Nanobody binder to the Salipaludibacillus winged helix-turn-helix transcriptional regulator

The target is a winged helix-turn-helix transcriptional regulator from Salipaludibacillus; the sequence may be a single domain of it.

Target sequence: MKVANSKSLTDYAQLFKLMNDENRLKILLYLNEKELCVCNIIDLLDMSQPAVSQHLKRLRDASLIKMRSHGQWKFYSLNERGPHSEFVKKILAELPSAREEVDALNSNGKLVICTTVE

Starting nanobody, with both chains numbered sequentially from the first residue shown: QVKLQESGGGLVQPGESLTLSCAVSVRGASILGMGWYRQAPGKQREMVASIYFDDDIYYLDSVKGRFTVSRDNTKNTVKLQMNSLKPEDTAIYYCNAGTHSSKLSYQYWGQGTQVTVSS

A model of the two together, with the target as the first chain:
């Protein structure tokens, strides 16, 4: 994949193949709203941890998302400076919004924060 | 319910090795990360090493190359192999696990085990 030139049809075909999955589109839509812990992504997708991990790996390997750790938690965000980032943002803007689903995590007190259970 | 039990601490000479072990008993939750923190007197607790659900590993810079974290997924056990120990490694070492179940996420701590490296 050419890094500095995003005009290759091969590069776009690989991006479309990656995005041709409902669950990966959902992940991108959720992360377009805000950074999320893997816990919240699992909850939003209602999928097993291994299945979510595989999707996140594919998106991360393609540099569409970023990861950081805090404590025992992994947090993911959309990679706004990655390859195809502006094109992906345009695609997501045309899709049904995930804002209400993500906002419901906050209002229900389900958004993961780093807390210690005593 | 999550329970953590550490073992393996002790008193050693500089350059020697210790292996810490932590058994994590988990019911009805997934473990997202397991690892070790340490706290020296008068200092803040710091993460030493951790292994995550996707097998990514974190090490504190000062222990890289000397410490190795590993886990046994069948027993939910995390180990910390500590080689080439230095007096600066003296601390109480705590096992820590992050869990998730039914939209609830918690961190759990063991009671701690003392590691002392004589100067």
């Amino acid at each position: 994949m050419k890094v500095a030139n995003s005009k290759s049809l091969t590069d776009y075909a690989q991006l479309f193949k990656l995005m041709n999955d409902e669950n990966r589109l959902k992940i991108l839509l959720y992360l377009n709203e805000k950074e999320l812990c893997v816990c919240n992504i699992i909850d939003l997708l209602d999928m097993s941890q291994p299945a979510v991990s595989q999707h996140l790996k594919r998106l991360r390997d393609a540099s569409l998302i970023k990861m950081r750790s805090h404590g025992q938690w992994k947090f993911y965000s959309l990679n706004e400076r990655g390859p195809h980032s502006e094109f992906v943002k345009k695609i997501l803007a045309e899709l049904p919004s995930a804002r209400e689903e993500v906002d419901a995590l906050n209002s229900n007190g389900k958004l993961v924060i780093c807390t210690t259970v005593e | 319910q999550v329970k953590l039990q550490e073992s393996g601490g002790g008193l050693v000479q500089p350059g020697e090795s210790l292996t810490l072990s932590c058994a994590v008993s988990v019911r009805g939750a997934s473990i997202l990360g397991m690892g070790w923190y340490r706290q020296a007197p008068g200092k803040q607790r710091e993460m030493v090493a951790s292994i995550y659900f996707d097998d990514d590993i974190y090490y504190l810079d000062s222990v890289k190359g000397r410490f190795t974290v590993s886990r046994d997924n069948t027993k939910n056990t995390v180990k910390l192999q500590m080689n080439s120990l230095k007096p600066e490694d003296t601390a109480i070492y705590y096992c820590n696990a992050g869990t998730h179940s039914s939209k609830l996420s918690y961190q759990y701590w063991g009671q701690g085990t003392q590691v002392t490296v004589s100067s």

The structures and the effects on binding described here are all computed; they are plausible estimates from a structure prediction model, and none has been measured.

The first mutant carries His100Asn, in CDR3 of the nanobody, and is predicted to bind more weakly than the starting design, which stays the parent. His100 packs against the target's helix residues Cys39 and Asp43 and hydrogen-bonds to Asp43. Asn100 has no confidently predicted position, so none of these contacts can be counted on. Asn is polar but smaller than His and has no ring, which may leave it less able to pack and hydrogen-bond at once.

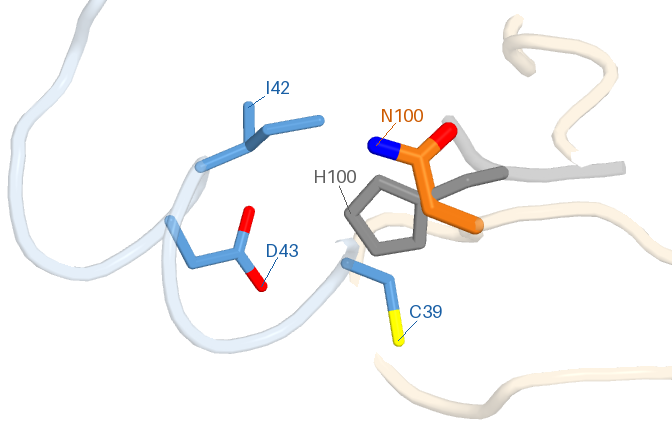
Close-up of His100Asn near the target's Cys39, Ile42 and Asp43, with the old side chain in gray, the new one in orange and the target's residues in blue. Each close-up shows one of several predicted models, with close polar atoms joined by dashes; only those that persist from model to model count as bonds in the text.

Lys103Tyr, also in CDR3, is favored by the calculation, and this mutant becomes the parent. Lys103 packs on the target's Asp43 and Lys110. Tyr103 keeps both contacts, adds packing on Leu105, and makes a hydrogen bond to Asp43 through its own backbone. A likely reason is that an aromatic ring suits this mixed surface better than a second positive charge beside Lys110.

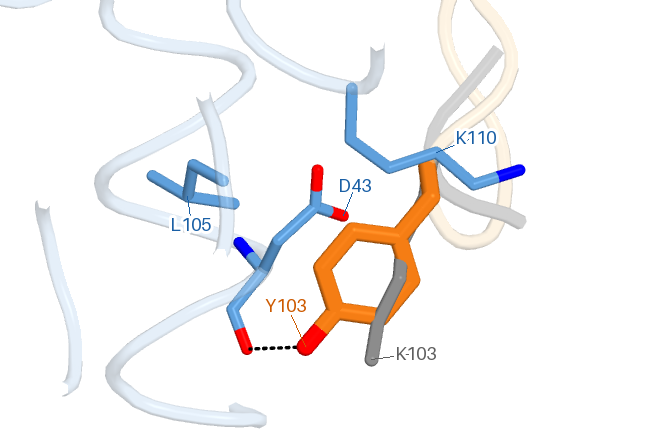
Close-up of Lys103Tyr with the target's Asp43, Leu105 and Lys110.

The next mutation, Ser50Phe in CDR2, is predicted to impair binding, and the parent is kept. Ser50 is small and hydrogen-bonds to the target's loop residue Gln72. Phe50 still packs on Gln72 but cannot make that side-chain hydrogen bond. Around it, Met34 loses its backbone hydrogen bond to Gln72, and Asp56 loses its salt bridge with the target's Arg60 and its packing on Lys74. New contacts from Phe53 to Leu56 and from Gln107 to Gln72 do not make up for this in the prediction. The bulk of Phe, and its lack of a hydrogen-bonding group, probably both count against it.

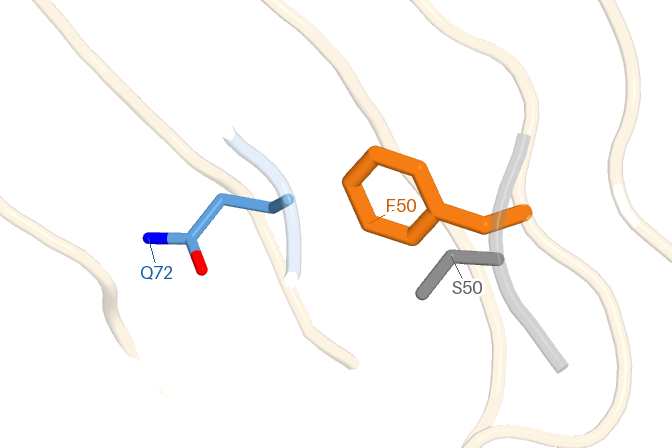
Close-up of Ser50Phe beside the target's Gln72.

Tyr52Phe/Gln107Asp pairs a CDR2 mutation with one in CDR3. The calculation rates this mutant about level with the parent, which is retained. Tyr52 packs on the target's Ser69, Gln72 and Lys74, and its side chain hydrogen-bonds to the backbone of Gly71. Phe52 lacks the hydroxyl, so that hydrogen bond goes, along with the packing on Ser69; the packing on Gln72 and Lys74 remains. At position 107, Asp packs on Trp73 just as Gln does. The contacts lost at 52 therefore come at little predicted cost, though an offsetting effect from position 107 cannot be excluded.

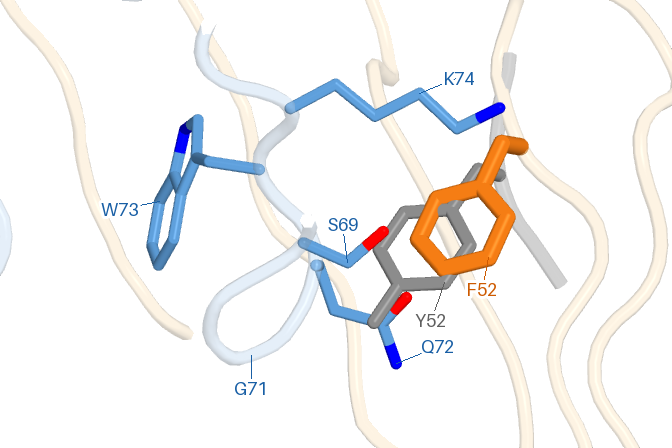
Close-up of Tyr52Phe with the target's Ser69, Gly71, Gln72, Trp73 and Lys74.

With Gly33Lys/Tyr106Pro, one mutation falls in CDR1 and the other in CDR3. This mutant is strongly disfavored by the calculation, and the parent stands. Gly33 lies close to the target's Gln72 and Tyr106 close to Trp73, each with only slight contact. Neither Lys33 nor Pro106 is placed reliably. A long charged side chain may not fit where Gly leaves only a hydrogen atom, but Pro can also disturb a loop, and the pair does not show which mutation does the harm.

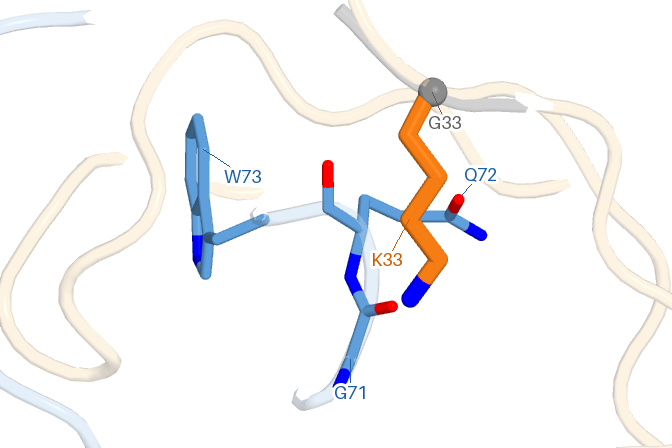
Close-up of Gly33Lys, laid onto the parent's pose, near the target's Gly71, Gln72 and Trp73.

Ser50Arg/Ser102Arg puts a positive charge into CDR2 and another into CDR3, and it is predicted to bind much more weakly. The parent does not change. Ser50 hydrogen-bonds to the target's Gln72, while Ser102 makes only marginal contact with Asp43. Both new Arg residues lack a trustworthy position. At 50, the size of Arg is a plausible problem, in keeping with the weaker prediction for Phe there; the share of Arg102 cannot be told from this mutant.

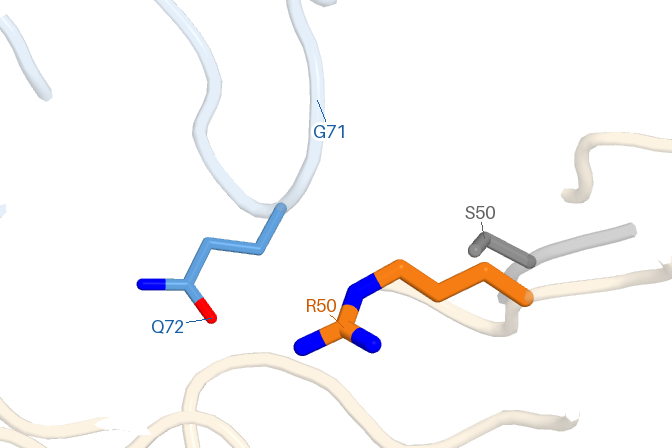
Close-up of Ser50Arg with the target's Gly71 and Gln72.

Asp54Glu, a CDR2 mutation that keeps the negative charge, is predicted to impair binding severely, so the parent is unchanged. Asp54 packs on the target's Lys74 and forms a salt bridge with it. Glu54 has no dependable placement, and neither contact can be relied on. Since the charge is the same, the extra length of Glu is the probable difficulty.

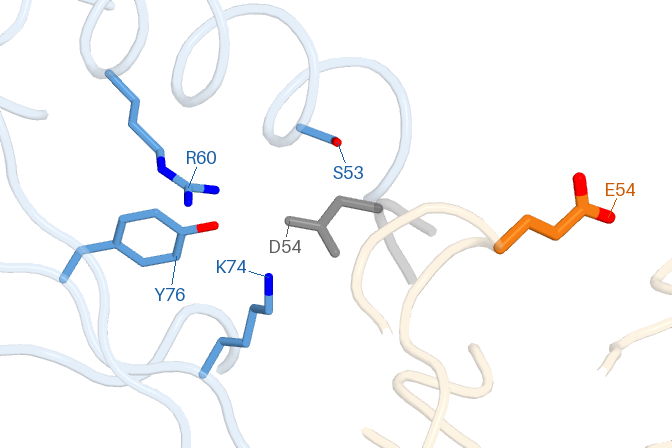
Close-up of Asp54Glu, laid onto the parent's pose, with the target's Ser53, Arg60, Lys74 and Tyr76.

Leu32Gly/Gly98Asp removes a side chain from CDR1 and adds a charged one to CDR3. The calculation disfavors this mutant by a wide margin, and the parent remains. Leu32 packs on the target's Cys39 and Trp73; Gly98 only grazes Gln72 and Trp73. Neither replacement is positioned with confidence. Gly32 has no side chain with which to fill the space Leu occupies, which may explain part of the loss, but Asp98 could be responsible as well.

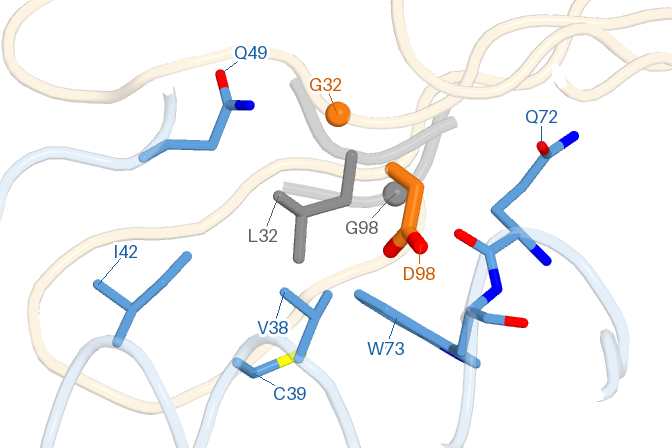
Close-up of Leu32Gly and Gly98Asp, laid onto the parent's pose, with the target's Val38, Cys39, Ile42, Gln49, Gln72 and Trp73.

Asp56Glu/Leu104Phe, in CDR2 and CDR3, is predicted to bind more weakly than the parent, which is kept. Asp56 forms salt bridges with the target's Arg60 and Lys74 and packs on Lys74. Glu56 retains both salt bridges but not the packing. Position 104 has no lasting contact with the target before or after the mutation. The lost packing is a modest change, and the contacts do not settle which mutation matters more.

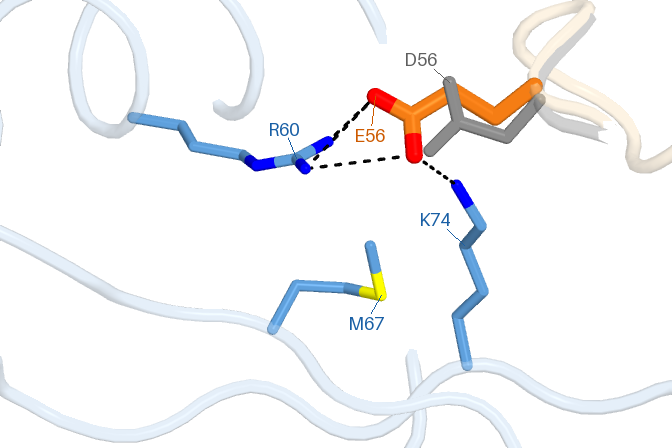
Close-up of Asp56Glu with the target's Arg60, Met67 and Lys74.

Met34Asn/His100Met changes CDR1 and CDR3 together, and binding is predicted to suffer heavily; the parent carries on. Met34 hydrogen-bonds to the target's Gln72 through its backbone. His100 packs on Cys39 and Asp43, and its side chain hydrogen-bonds to Asp43 and to the backbone of Cys39. Both new residues are left without a firm position. Met100 could still pack but cannot replace the hydrogen bonds of His, a likely handicap, although Asn34 may contribute too.

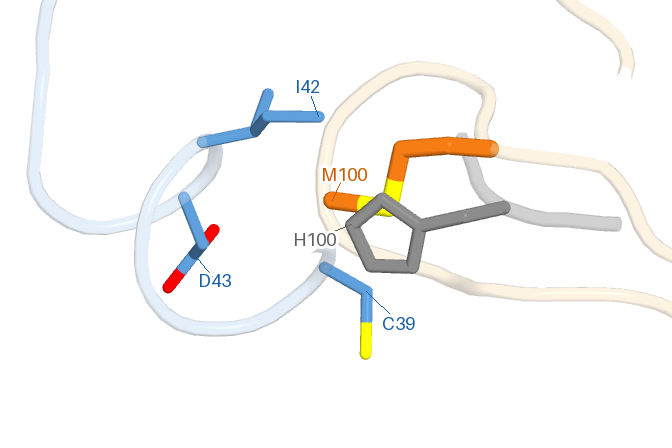
Close-up of His100Met with the target's Cys39, Ile42 and Asp43.

In the Leu32Tyr/Leu104Ile mutant, CDR1 gains an aromatic ring and CDR3 exchanges one aliphatic residue for another. It is predicted to bind far more weakly, leaving the parent in place. Leu32 packs on the target's Cys39 and Trp73, whereas Leu104 has no steady contact. Neither new residue is confidently located. Tyr is larger and more polar than Leu and may suit this nonpolar contact poorly, but the effect of Ile104 is not isolated.

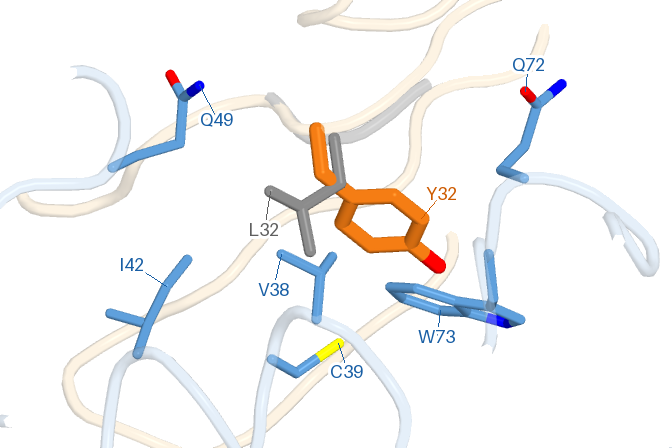
Close-up of Leu32Tyr, laid onto the parent's pose, with the target's Val38, Cys39, Ile42, Gln49, Gln72 and Trp73.

Tyr52Arg/Gly98Ala, in CDR2 and CDR3, is disfavored by the calculation, and the parent is not replaced. Arg52 keeps the packing of Tyr52 on the target's Ser69 and Gln72 and the side-chain hydrogen bond to the backbone of Gly71, but loses the packing on Lys74. Ala98 now packs on Gln72 and Trp73, which Gly98 scarcely meets. Elsewhere, Asp54 trades its packing and salt bridge with Lys74 for a hydrogen bond to Ser53, and Met34 loses its backbone hydrogen bond to Gln72. New packing by Met47 on Gln72 and by Phe53 on Leu56 does not compensate. Placing Arg near the positively charged Lys74 may be unfavorable, though Ala98 changes at the same time.

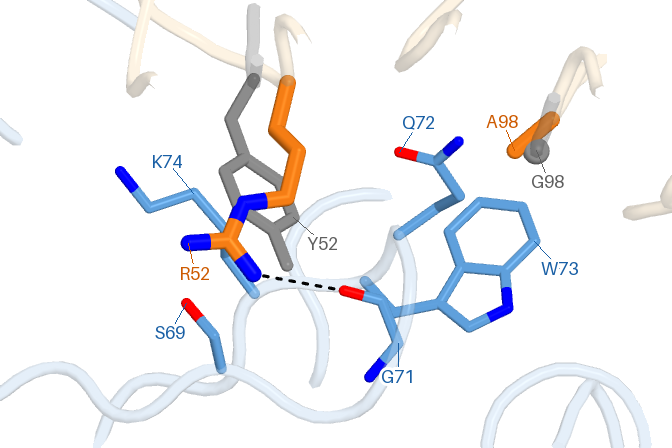
Close-up of Tyr52Arg and Gly98Ala with the target's Ser69, Gly71, Gln72, Trp73 and Lys74.

Gly33Asn tests CDR1 position 33 alone, and the predicted loss of binding is large. The parent is retained. Gly33 has slight contact with the target's Gln72, and Asn33 cannot be placed with any certainty. Asn is uncharged and much shorter than Lys, so charge alone is unlikely to explain the trouble at this position; any side chain here may be too much.

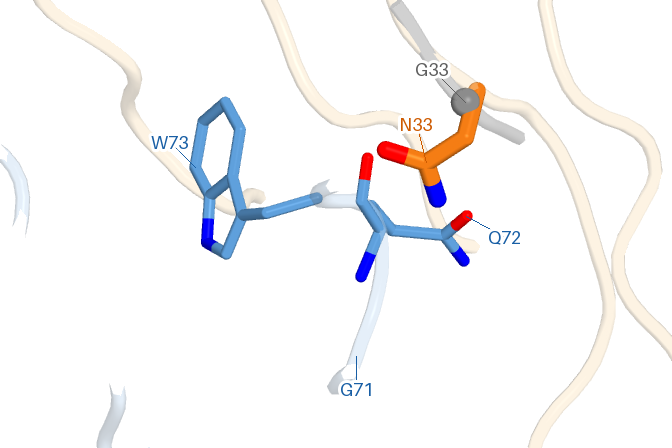
Close-up of Gly33Asn, laid onto the parent's pose, with the target's Gly71, Gln72 and Trp73.

His100Ile, a single CDR3 mutation, is predicted to bind much more weakly, and the parent holds. His100 combines packing on the target's Cys39 and Asp43 with side-chain hydrogen bonds to Asp43 and the backbone of Cys39. The position of Ile100 is not reliably predicted. Ile is nonpolar and cannot form those hydrogen bonds, a reasonable explanation for the loss.

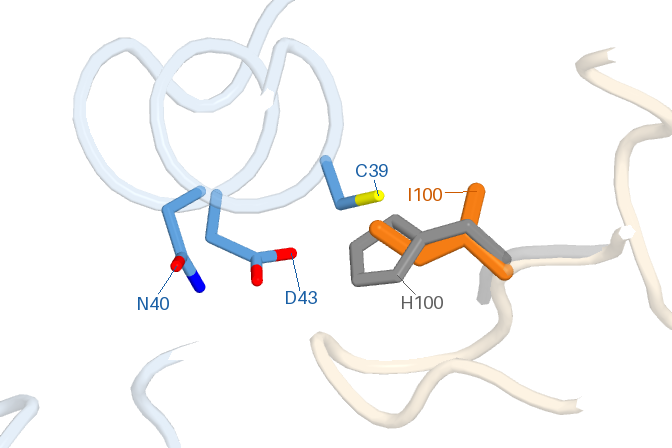
Close-up of His100Ile, laid onto the parent's pose, with the target's Cys39, Asn40 and Asp43.

Leu32Met/Thr99Ile, in CDR1 and CDR3, is predicted to improve binding, and both mutations pass into the new parent. Met32 keeps the packing of Leu32 on the target's Cys39 and Trp73 and extends it to Ile42. Residue 99 has only marginal contact with Trp73, as Thr or as Ile. Gln107 also gains a side-chain hydrogen bond to the backbone of Val117. The long, flexible, nonpolar side chain of Met plausibly accounts for the added packing, but the benefit cannot be assigned to Met32 alone.

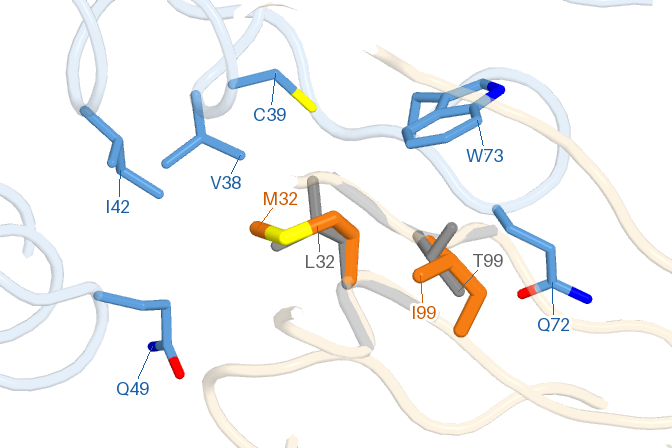
Close-up of Leu32Met and Thr99Ile with the target's Val38, Cys39, Ile42, Gln49, Gln72 and Trp73.

Gly98Gln, in CDR3, is strongly disfavored by the calculation, and the parent stays. Gly98 sits near the target's Gln72 and Trp73 with little direct contact. Gln98 is given no confident position, so no new contact can be credited to it. Its much larger side chain may simply lack room.

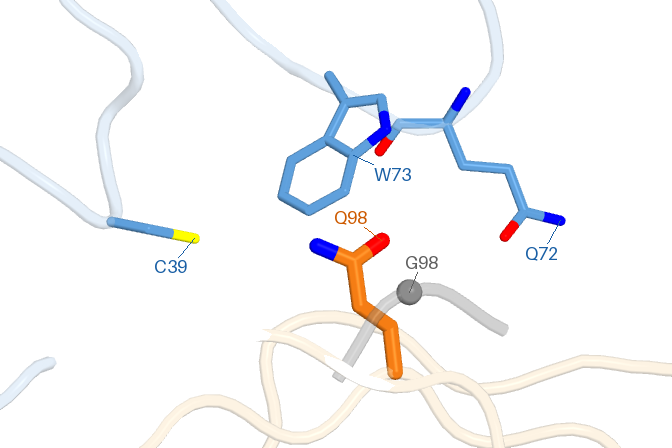
Close-up of Gly98Gln with the target's Cys39, Gln72 and Trp73.

His100Gln, at the CDR3 position already described, is predicted to impair binding greatly, and the parent is unchanged. Gln100 reproduces the listed contacts of His100: packing on the target's Cys39 and side-chain hydrogen bonds to Asp43 and the backbone of Cys39. The visible losses are at the neighboring Tyr103, which gives up its packing on Asp43 and its hydrogen bonds with that residue. Gln may hold the loop differently from the His ring, but the contacts at 100 itself do not explain the result.

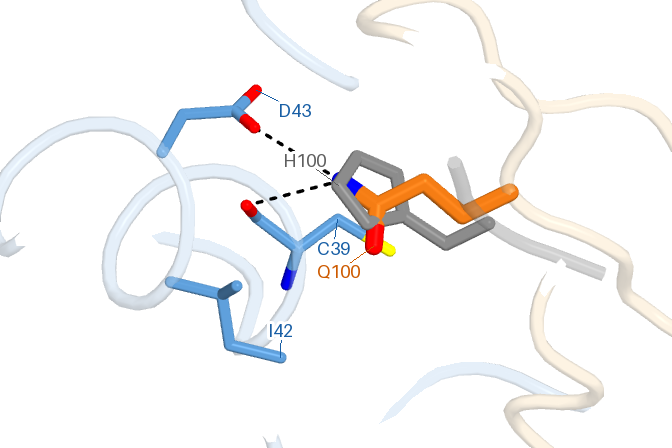
Close-up of His100Gln with the target's Cys39, Ile42 and Asp43.

Ser102Arg/Ser105Ala changes two CDR3 positions and is predicted to bind more tightly than the parent, so both mutations are adopted. Ser102 hardly meets the target's Asp43; Arg102 packs on Asp46 and forms a salt bridge with it. Ala105 keeps the packing of Ser105 on Trp73 and adds Val112. His100 gains packing on Ile42 but loses its hydrogen bond to the backbone of Cys39, and Tyr103 loses its side-chain hydrogen bond to the backbone of Asp43. Gln107 shifts its side-chain hydrogen bond from the backbone of Val117 to that of Thr115. The pairing of opposite charges at Asp46 is a probable source of the gain, with Ala105 possibly adding to it.

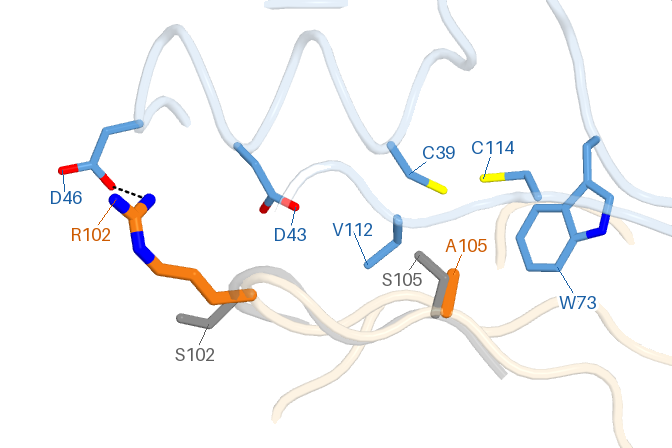
Close-up of Ser105Ala and Ser102Arg with the target's Cys39, Asp43, Asp46, Trp73, Val112 and Cys114.

This last mutant is the best design overall, and it is predicted to bind far more tightly than the starting nanobody. It carries Leu32Met, Thr99Ile, Ser102Arg, Lys103Tyr and Ser105Ala.

Final nanobody: QVKLQESGGGLVQPGESLTLSCAVSVRGASIMGMGWYRQAPGKQREMVASIYFDDDIYYLDSVKGRFTVSRDNTKNTVKLQMNSLKPEDTAIYYCNAGIHSRYLAYQYWGQGTQVTVSS

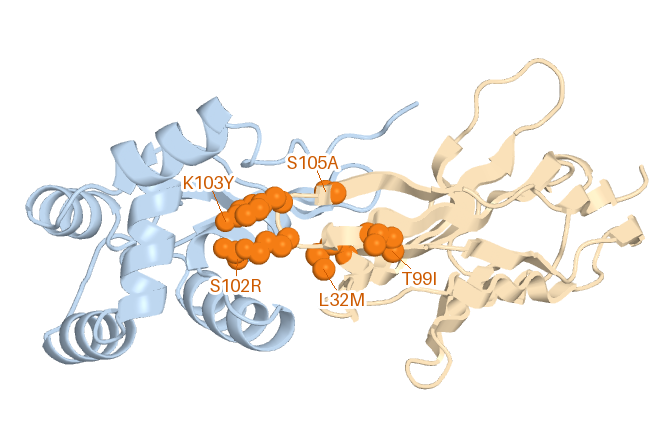
The whole final complex, with the target in pale blue, the nanobody in pale orange and the side chains that differ from the start shown as orange spheres.

What the predictions favor on this target is a nanobody whose CDR3 lies against the helix carrying Cys39, Ile42, Asp43 and Asp46, while CDR1 and CDR2 hold the Gly71 to Lys74 stretch. At position 100, His is preferred over Asn, Ile and Gln, each tested alone, and Met fares badly in a pair. Tyr at 103 is the clearest single gain. Arg at 102 suits the acidic Asp46, although it arrives with Ala105 and also appears in an unfavorable pair with Arg50. Position 32 seems to want a flexible, nonpolar side chain: Met appears in a favored pair, Gly and Tyr in disfavored ones. Small residues look best at 33, 50 and 98. Gly33 tolerates neither Asn alone nor Lys in a pair, Ser50 is preferred to Phe, and Gly98 to Gln; even Ala98 is untested by itself. Near Lys74 and Arg60, acidic side chains of the right length are favored. Asp54 should not be lengthened to Glu, and Asp56 is best left alone, though Glu56 is tested only with Phe104. An aromatic residue at 52 is a sound choice, with Phe about as good as Tyr in its pair and Arg less promising. The changes to avoid are bulk near Gln72, added positive charge near Lys74, and replacement of His100.